# Reshaping a nanobody's interface with an ANTAR domain protein

The starting design was a nanobody with this sequence: QVQLQESGGGLVQAGGSLRLSCAASGNTFSIKTMGWYRQAPGKERELVASIFDEGYTNYADSVKGRFTISRDNAKNTVYLQMNSLKPEDTAVYYCAASTKYLPEPGPFRPEKYDYWGQGTQVTVSS

Its target was an ANTAR domain-containing protein from Actinophytocola, or possibly one domain of it: MIDHSELVMSVSQRADVDADTARAAISAVTGTFARHMLNEARERLATALPDTARYAATTLGEIESPDGEQVIEEVAEQLDTTPERARRLSQAVLGALDEAEPGLVDLPTGLRQALEPA

Folding the sequences together gives this model.
Amino acid sequence: MIDHSELVMSVSQRADVDADTARAAISAVTGTFARHMLNEARERLATALPDTARYAATTLGEIESPDGEQVIEEVAEQLDTTPERARRLSQAVLGALDEAEPGLVDLPTGLRQALEPA
Amino acid sequence: QVQLQESGGGLVQAGGSLRLSCAASGNTFSIKTMGWYRQAPGKERELVASIFDEGYTNYADSVKGRFTISRDNAKNTVYLQMNSLKPEDTAVYYCAASTKYLPEPGPFRPEKYDYWGQGTQVTVSS
Repeated sequence: MIDHSELVMSVSQRADVDADTARAAISAVTGTFARHMLNEARERLATALPDTARYAATTLGEIESPDGEQVIEEVAEQLDTTPERARRLSQAVLGALDEAEPGLVDLPTGLRQALEPA
Repeated sequence: QVQLQESGGGLVQAGGSLRLSCAASGNTFSIKTMGWYRQAPGKERELVASIFDEGYTNYADSVKGRFTISRDNAKNTVYLQMNSLKPEDTAVYYCAASTKYLPEPGPFRPEKYDYWGQGTQVTVSS
């Protein structure tokens, strides 16, 4: 299980945002990305971040190869921000999660590539 | 299509307590933020408290320590427990819901809330 307060501080530092914005980013990113993960990966995520368990019992195979830019736009919509800012926030959340529990977020290749710097 | 129904308002003496409820029905899976706004006569509508679907809460400074927002996910219902009520808490209280995560405090953003209840009157007498 990941310490949520430490996660919020890590995201806040990585993205240079206040704690409220970091909390919103974590919620949007983990919720959106969970919908694009295979069930096994999603269950591991829910064990580490129990709040994501609200996405359990998802449809297997709903999106096999998601458009990474479309997923970033979903995050931007949920956060009421630009795709560029949503990408930066997504990178910060994933970086914080990878630091806390390496290998936890097992994303499809297309989505992972969309989060890399140009 | 989400409908919000408030209940629990009324008349109470200063120092008393009330608990407001807001039940959401319809296609509620897209709701990310629910909260309470209030509007006193002649004043702008203001945030009281909000809660994310994962449980993170925000409060206006004027109610911190006195009011508690909570959520029952199984019932799609949000509650506002109001303790130590003051005459200045007298207002119409509105439940609101958004498909976005709205970090608070920030500028008053009524257009960011997709759904609104009809409002319930809270009157605190001295």

Nothing here was measured at the bench: every structure and every change in binding was a computed prediction. Numbering is sequential along each chain, not by an antibody scheme.

The nanobody sat against the target's helices. From CDR2, Phe52 rested on target Ala24, while Glu54 and Tyr56 hydrogen-bonded to target Ser27 and Asp20. From CDR3, Tyr101 lay across target Ala24, Ser27 and Ala28, Pro103 met target Asp20, and Lys100 and Lys112 formed salt bridges with target Glu77 and Asp80. Each trial began from the best design so far, which we'll call the template.

## CDR3 near target Gln78

Trial 1 was T99K, at a threonine that only grazed target Gln78. Predicted binding went up, and this became the template. Lys99 also just brushed Gln78, but neighbouring binder Lys100 gained a salt bridge to target Asp80. Extra positive charge may have suited this acidic patch.

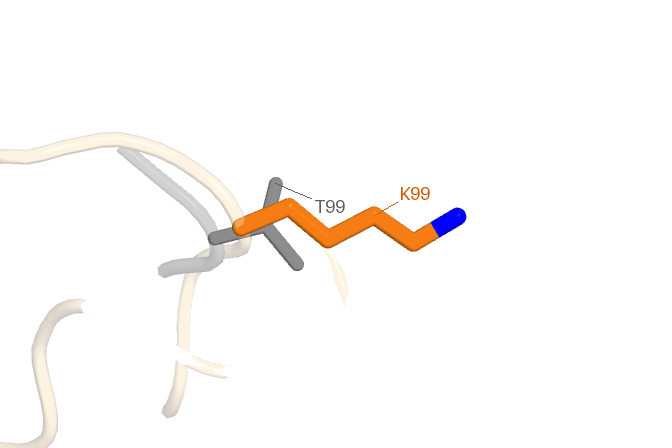
T99K, with the old side chain gray and the new one orange; target residues, blue in close-ups, are too distant to appear here. In every panel, a dashed line is a polar contact in that particular model; a bond that most other predictions lack is treated as absent in the text.

## CDR2 and the facing helices

Trial 2, Y56K, replaced the tyrosine that hydrogen-bonded to target Asp20 and leaned on target Arg23. With Y56K on the binder, predicted binding was far down against the template, and no reliable pose emerged. Losing the ring and placing a positive charge beside Arg23 may both have cost something.

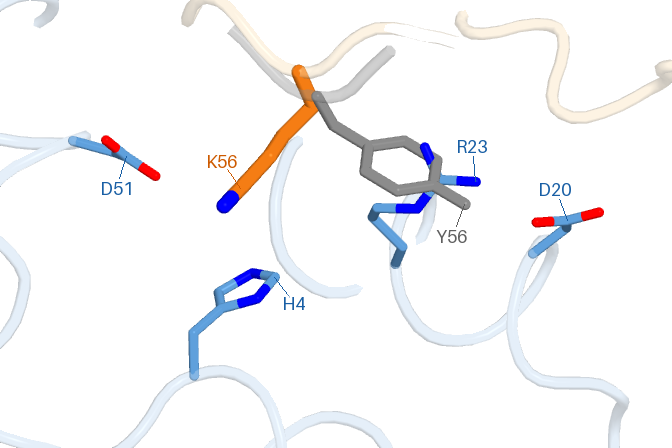
Y56K beside target His4, Asp20, Arg23 and Asp51.

Trial 3 was E54D/Y56F. Binder Glu54 had hydrogen-bonded to target Ser27, close to the like charge of target Asp51, and binder Tyr56 had engaged target Asp20 and Arg23. The pair, it would seem, left modelled affinity far lower, with the pose uncertain. The missing tyrosine hydroxyl was a suspect, but this trial could not separate the substitutions.

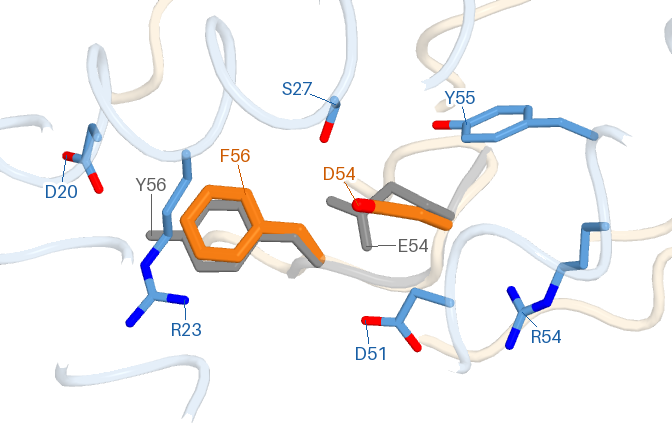
E54D/Y56F laid onto the earlier pose, near target Asp20, Arg23, Ser27 and Asp51.

Trial 4, D53E, lengthened a residue that had a backbone hydrogen bond with target Arg54. Computed affinity afterwards stood below the template's. Glu53 kept that bond and added one to target Tyr55, while binder Tyr56 traded its bond to target Asp20 for bonds to target His4 and Asp51. The new bonds apparently did not repay that rearrangement.

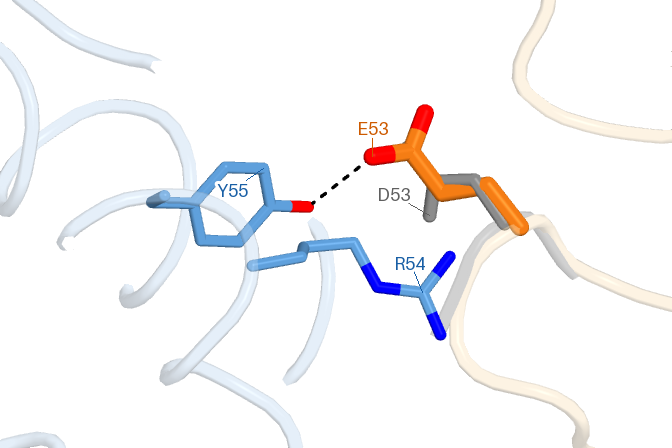
D53E with target Arg54 and Tyr55.

## The target loop at Asp80

Trial 5, K112D, reversed the charge of a lysine salt-bridged to target Asp80. For this binder, the substitution was predicted to hinder binding severely. No dependable pose remained, plausibly because an attraction had become a repulsion between carboxylates.

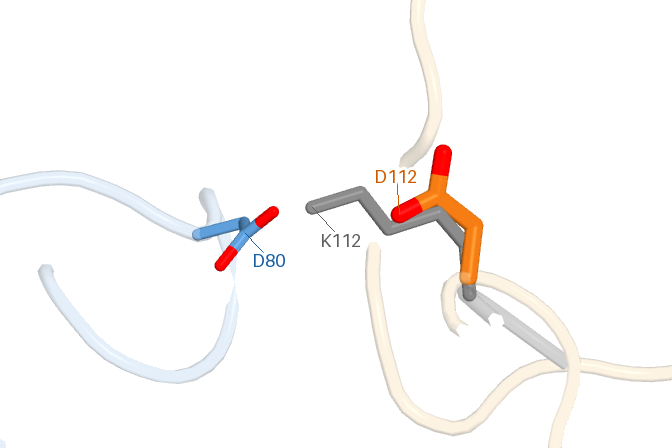
K112D opposite target Asp80.

## CDR2 over target Ala24

Trial 6, F52P, removed the ring resting on target Ala24. Predicted binding went down sharply, and the binder could not be placed with confidence. Alanine's small side chain leaves room for a broad partner; proline probably covered it poorly and may have distorted the CDR2 backbone.

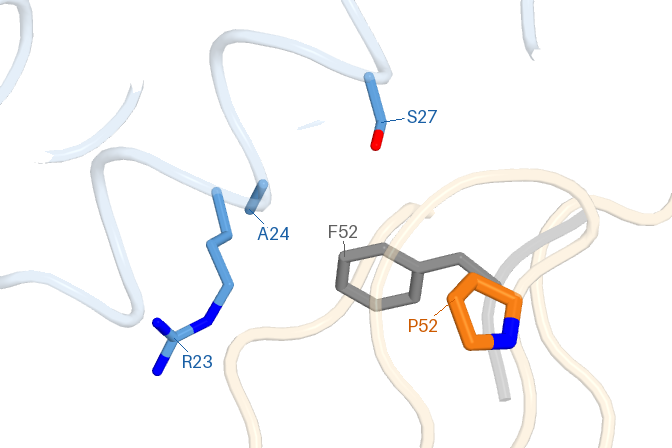
F52P with target Arg23, Ala24 and Ser27.

Trial 7, F52L/Y56L, replaced both the ring on target Ala24 and the ring at target Asp20 and Arg23. With these leucines on the binder, modelled binding was down against the template. Leu52 scarcely reached Ala24, Leu56 touched Asp20 and Arg23 without a hydrogen bond, and binder Glu54 lost its bond to target Ser27. Hydrophobicity alone seemed insufficient, though neither substitution was isolated.

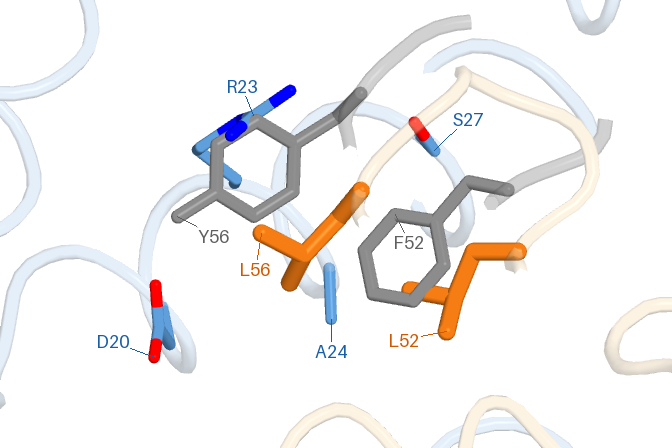
F52L/Y56L against target Asp20, Arg23, Ala24 and Ser27.

## Around target Glu77 and Gln78

Trial 8, K99Y, changed the lysine that brushed target Gln78. It would seem that this left predicted affinity lower, and the pose was unresolved. So faint a contact explained little, although lysine's advantage over both threonine and tyrosine pointed to charge.

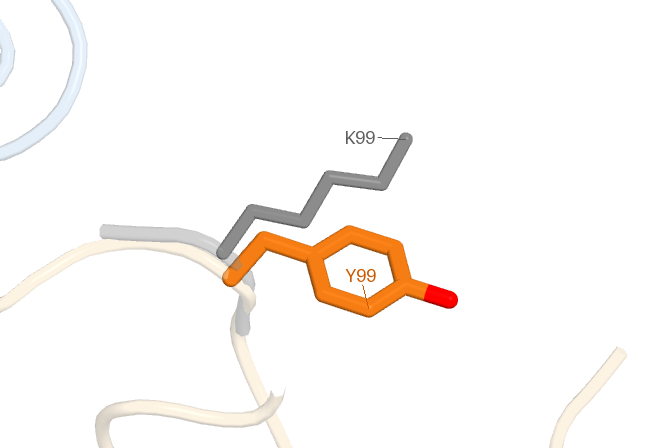
K99Y, with no target residue near enough to draw.

Trial 9, K32N, shortened a CDR1 lysine lying against target Gln78. Expected affinity then stood below the template's, with no trustworthy pose to inspect. Asparagine may have lacked the reach, or the charge, for this region.

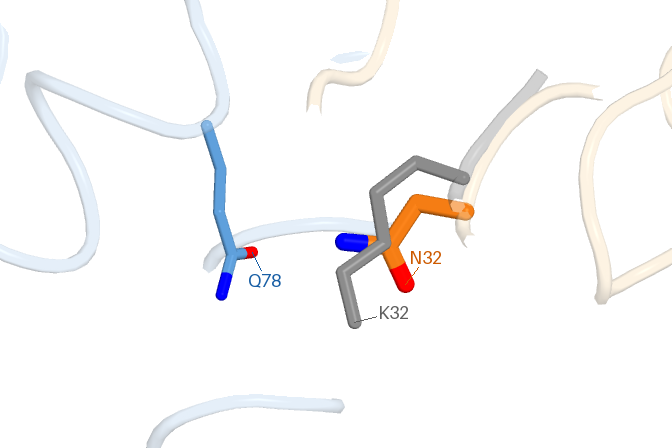
K32N beside target Gln78.

Trial 10, K100P, replaced a lysine that hydrogen-bonded to the backbone of target Glu77 and paired with target Asp80. For this binder, it greatly hindered computed binding, and no clear placement emerged. Proline can supply neither interaction and may also have bent CDR3.

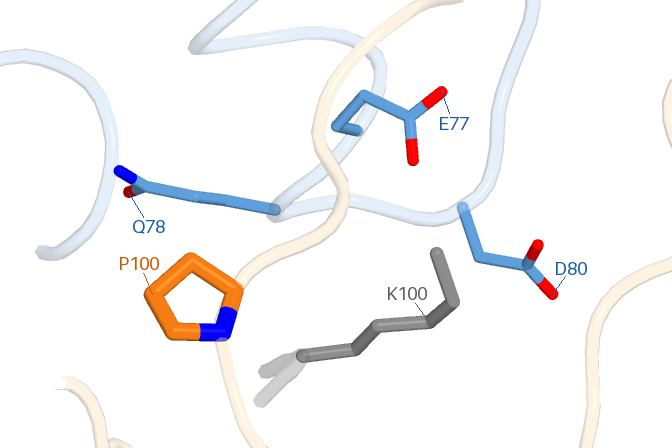
K100P laid onto the earlier pose, with target Glu77, Gln78 and Asp80.

## Along the target helix from Asp20 to Ala28

Trial 11 was Y101L. The tyrosine had covered target Ala24, Ser27, Ala28 and Gln78, sharing a backbone-to-backbone hydrogen bond with the last. Predicted binding went down steeply, leaving the pose in doubt. Branched leucine probably could not span the surface that a flat ring had covered.

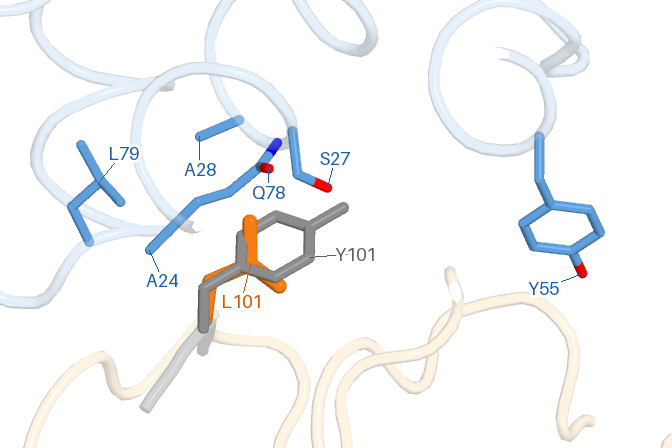
Y101L among target Ala24, Ser27, Ala28 and Gln78.

Trial 12, Y56D, returned to the tyrosine bonded to target Asp20 and lying on target Arg23. Aspartate here put modelled binding far below the template's, without a credible pose. Repulsion from Asp20 was possible, but lysine had also fared badly, suggesting that losing tyrosine itself mattered.

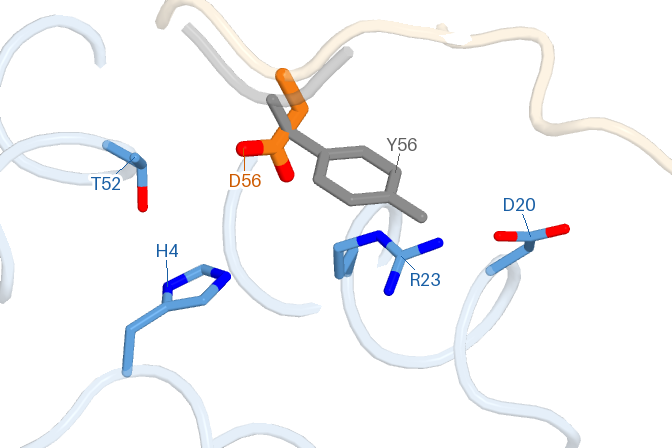
Y56D with target His4, Asp20, Arg23 and Thr52.

Trial 13, Y101H/P103R, changed the tyrosine spanning target Ala24, Ser27, Ala28 and Gln78, and the proline against target Asp20, Thr21 and Ala24. Together they appeared to leave predicted affinity much lower, with no settled pose. A smaller, more polar ring or a bulky, flexible arginine could each have spoiled the fit.

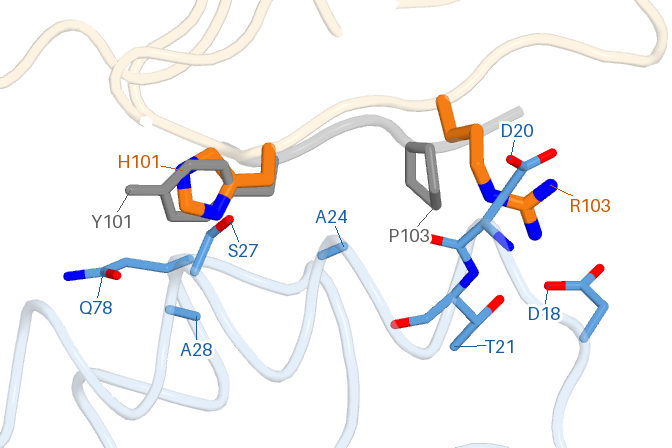
Y101H/P103R laid onto the earlier pose, near target Asp20, Thr21, Ala24, Ser27, Ala28 and Gln78.

Trial 14 made E54D alone, at the glutamate that touched and hydrogen-bonded to target Ser27 near target Asp51. Computed affinity stood above the template's, so the substitution was carried forward. Asp54 kept the bond without the close approach to Asp51, probably easing repulsion, although binder Pro103 lost contact with target Ala24. In hindsight, this implicated Y56F in trial 3, alone or in combination.

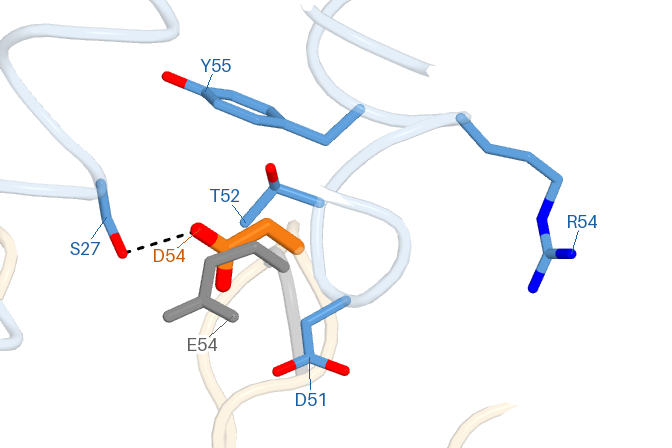
E54D with target Ser27, Asp51, Thr52, Arg54 and Tyr55.

Trial 15, E104G, removed a CDR3 side chain that only skimmed target Asp20. For this binder, that helped predicted binding, and the variant became the template. Gly104 skimmed Asp20 too, so the contacts offered no explanation. Less negative charge near the aspartate, or a freer backbone, might have contributed.

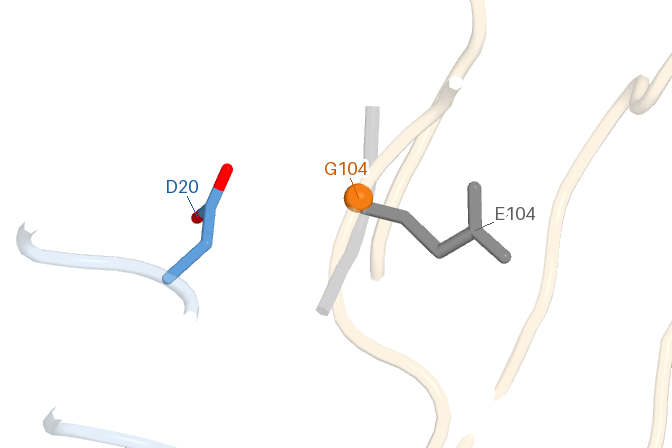
E104G near target Asp20.

Trial 16 was F52W/G106D. Binder Phe52 now lay on target Ala24 and Ser27, while binder Gly106 had no consistent partner. Predicted binding went up, and both substitutions entered the template. Trp52 spread over target Asp20, Arg23 and Ala24, while Asp106 sat near the like charge of target Asp80.

Elsewhere, binder Asp53 and Asn73 gained contact with target Tyr55, and binder Tyr56 settled against Asp20. The binder lost hydrogen bonds from Asp54 to target Ser27 and from Lys100 to target Glu77, along with Tyr101's packing against target Gln78. The larger ring was a plausible source of the gain, but neither substitution was tried alone.

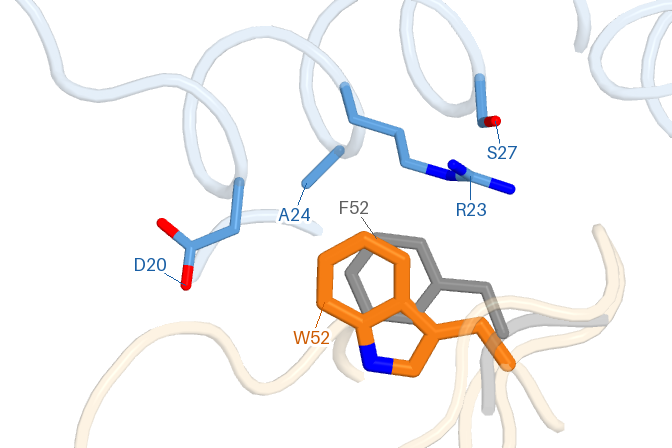
F52W with target Asp20, Arg23, Ala24 and Ser27.

## The charged flanks at target Asp80 and Arg23

Trial 17, K100Y, replaced a lysine now resting against target Gln78 and Asp80. With tyrosine there, modelled binding was down against the template. Tyr100 retained only the Asp80 contact. Binder Trp52 and Asp54 engaged target Ser27 and binder Tyr101 regained Gln78, but Asp54 lost a salt bridge to target Arg23, and CDR2 lost some packing against target Tyr55 and Asp20. That shift, or the missing positive charge, may have been responsible.

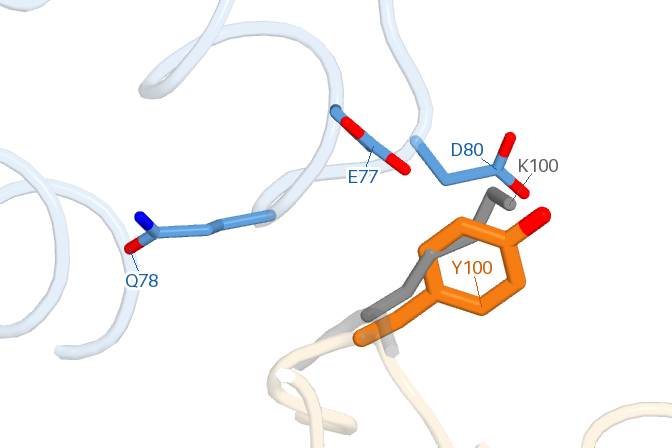
K100Y beside target Glu77, Gln78 and Asp80.

Trial 18, D54E, lengthened the aspartate salt-bridged to target Arg23. It would seem that this left predicted affinity about where it was, and the template stayed. Glu54 kept the bridge and also lay against Arg23. With the acid now facing arginine, its length apparently mattered less than it had near target Asp51.

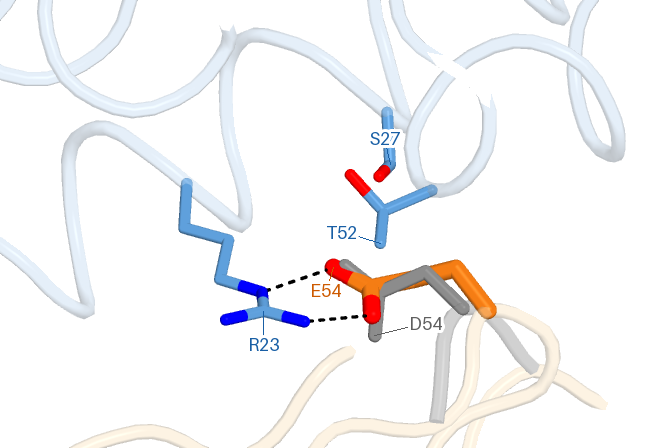
D54E with target Arg23, Ser27 and Thr52.

## The whole interface

The best design came from trial 16 and carried F52W/E54D/T99K/E104G/G106D. It was predicted to bind far better than the start, through a confidently modelled interface.

Its sequence was: QVQLQESGGGLVQAGGSLRLSCAASGNTFSIKTMGWYRQAPGKERELVASIWDDGYTNYADSVKGRFTISRDNAKNTVYLQMNSLKPEDTAVYYCAASKKYLPGPDPFRPEKYDYWGQGTQVTVSS

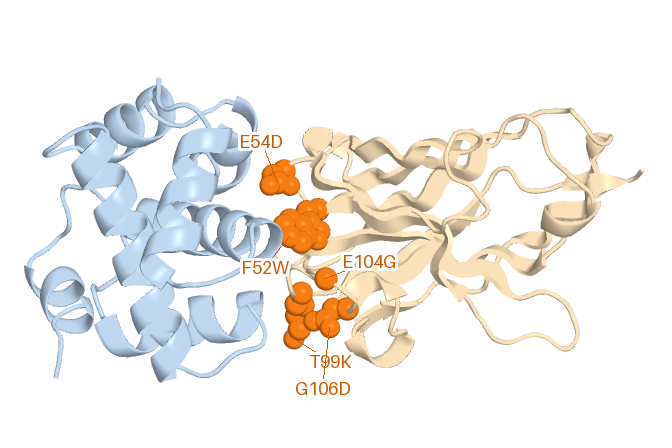
The final complex, with the target pale blue, the binder pale orange and side chains that differ from the start as orange spheres.

So what did this target want? The predictions favored broad aromatic side chains over its helix: binder Tyr101 across target Ala24, Ser27 and Ala28, binder Tyr56 at target Asp20 and Arg23, and a large ring at binder position 52, tryptophan in the best design. Binder Pro103 and Gly104 met target Asp20, the glycine through a backbone hydrogen bond.

Around that core, they favored complementary charge. Binder Lys99 and Lys112 ended up paired with target Glu77 and Asp80, while binder Lys32 and Lys100 lay against target Gln78. Either acid at binder position 54 served once it faced target Arg23, whereas aspartate was preferred to glutamate at binder position 53.

The predictions argued against trading the binder's aromatic residues for smaller or charged ones, putting proline at its positions 52 or 100, or giving up the lysines facing the target's acidic patch, especially by placing an acid at binder position 112.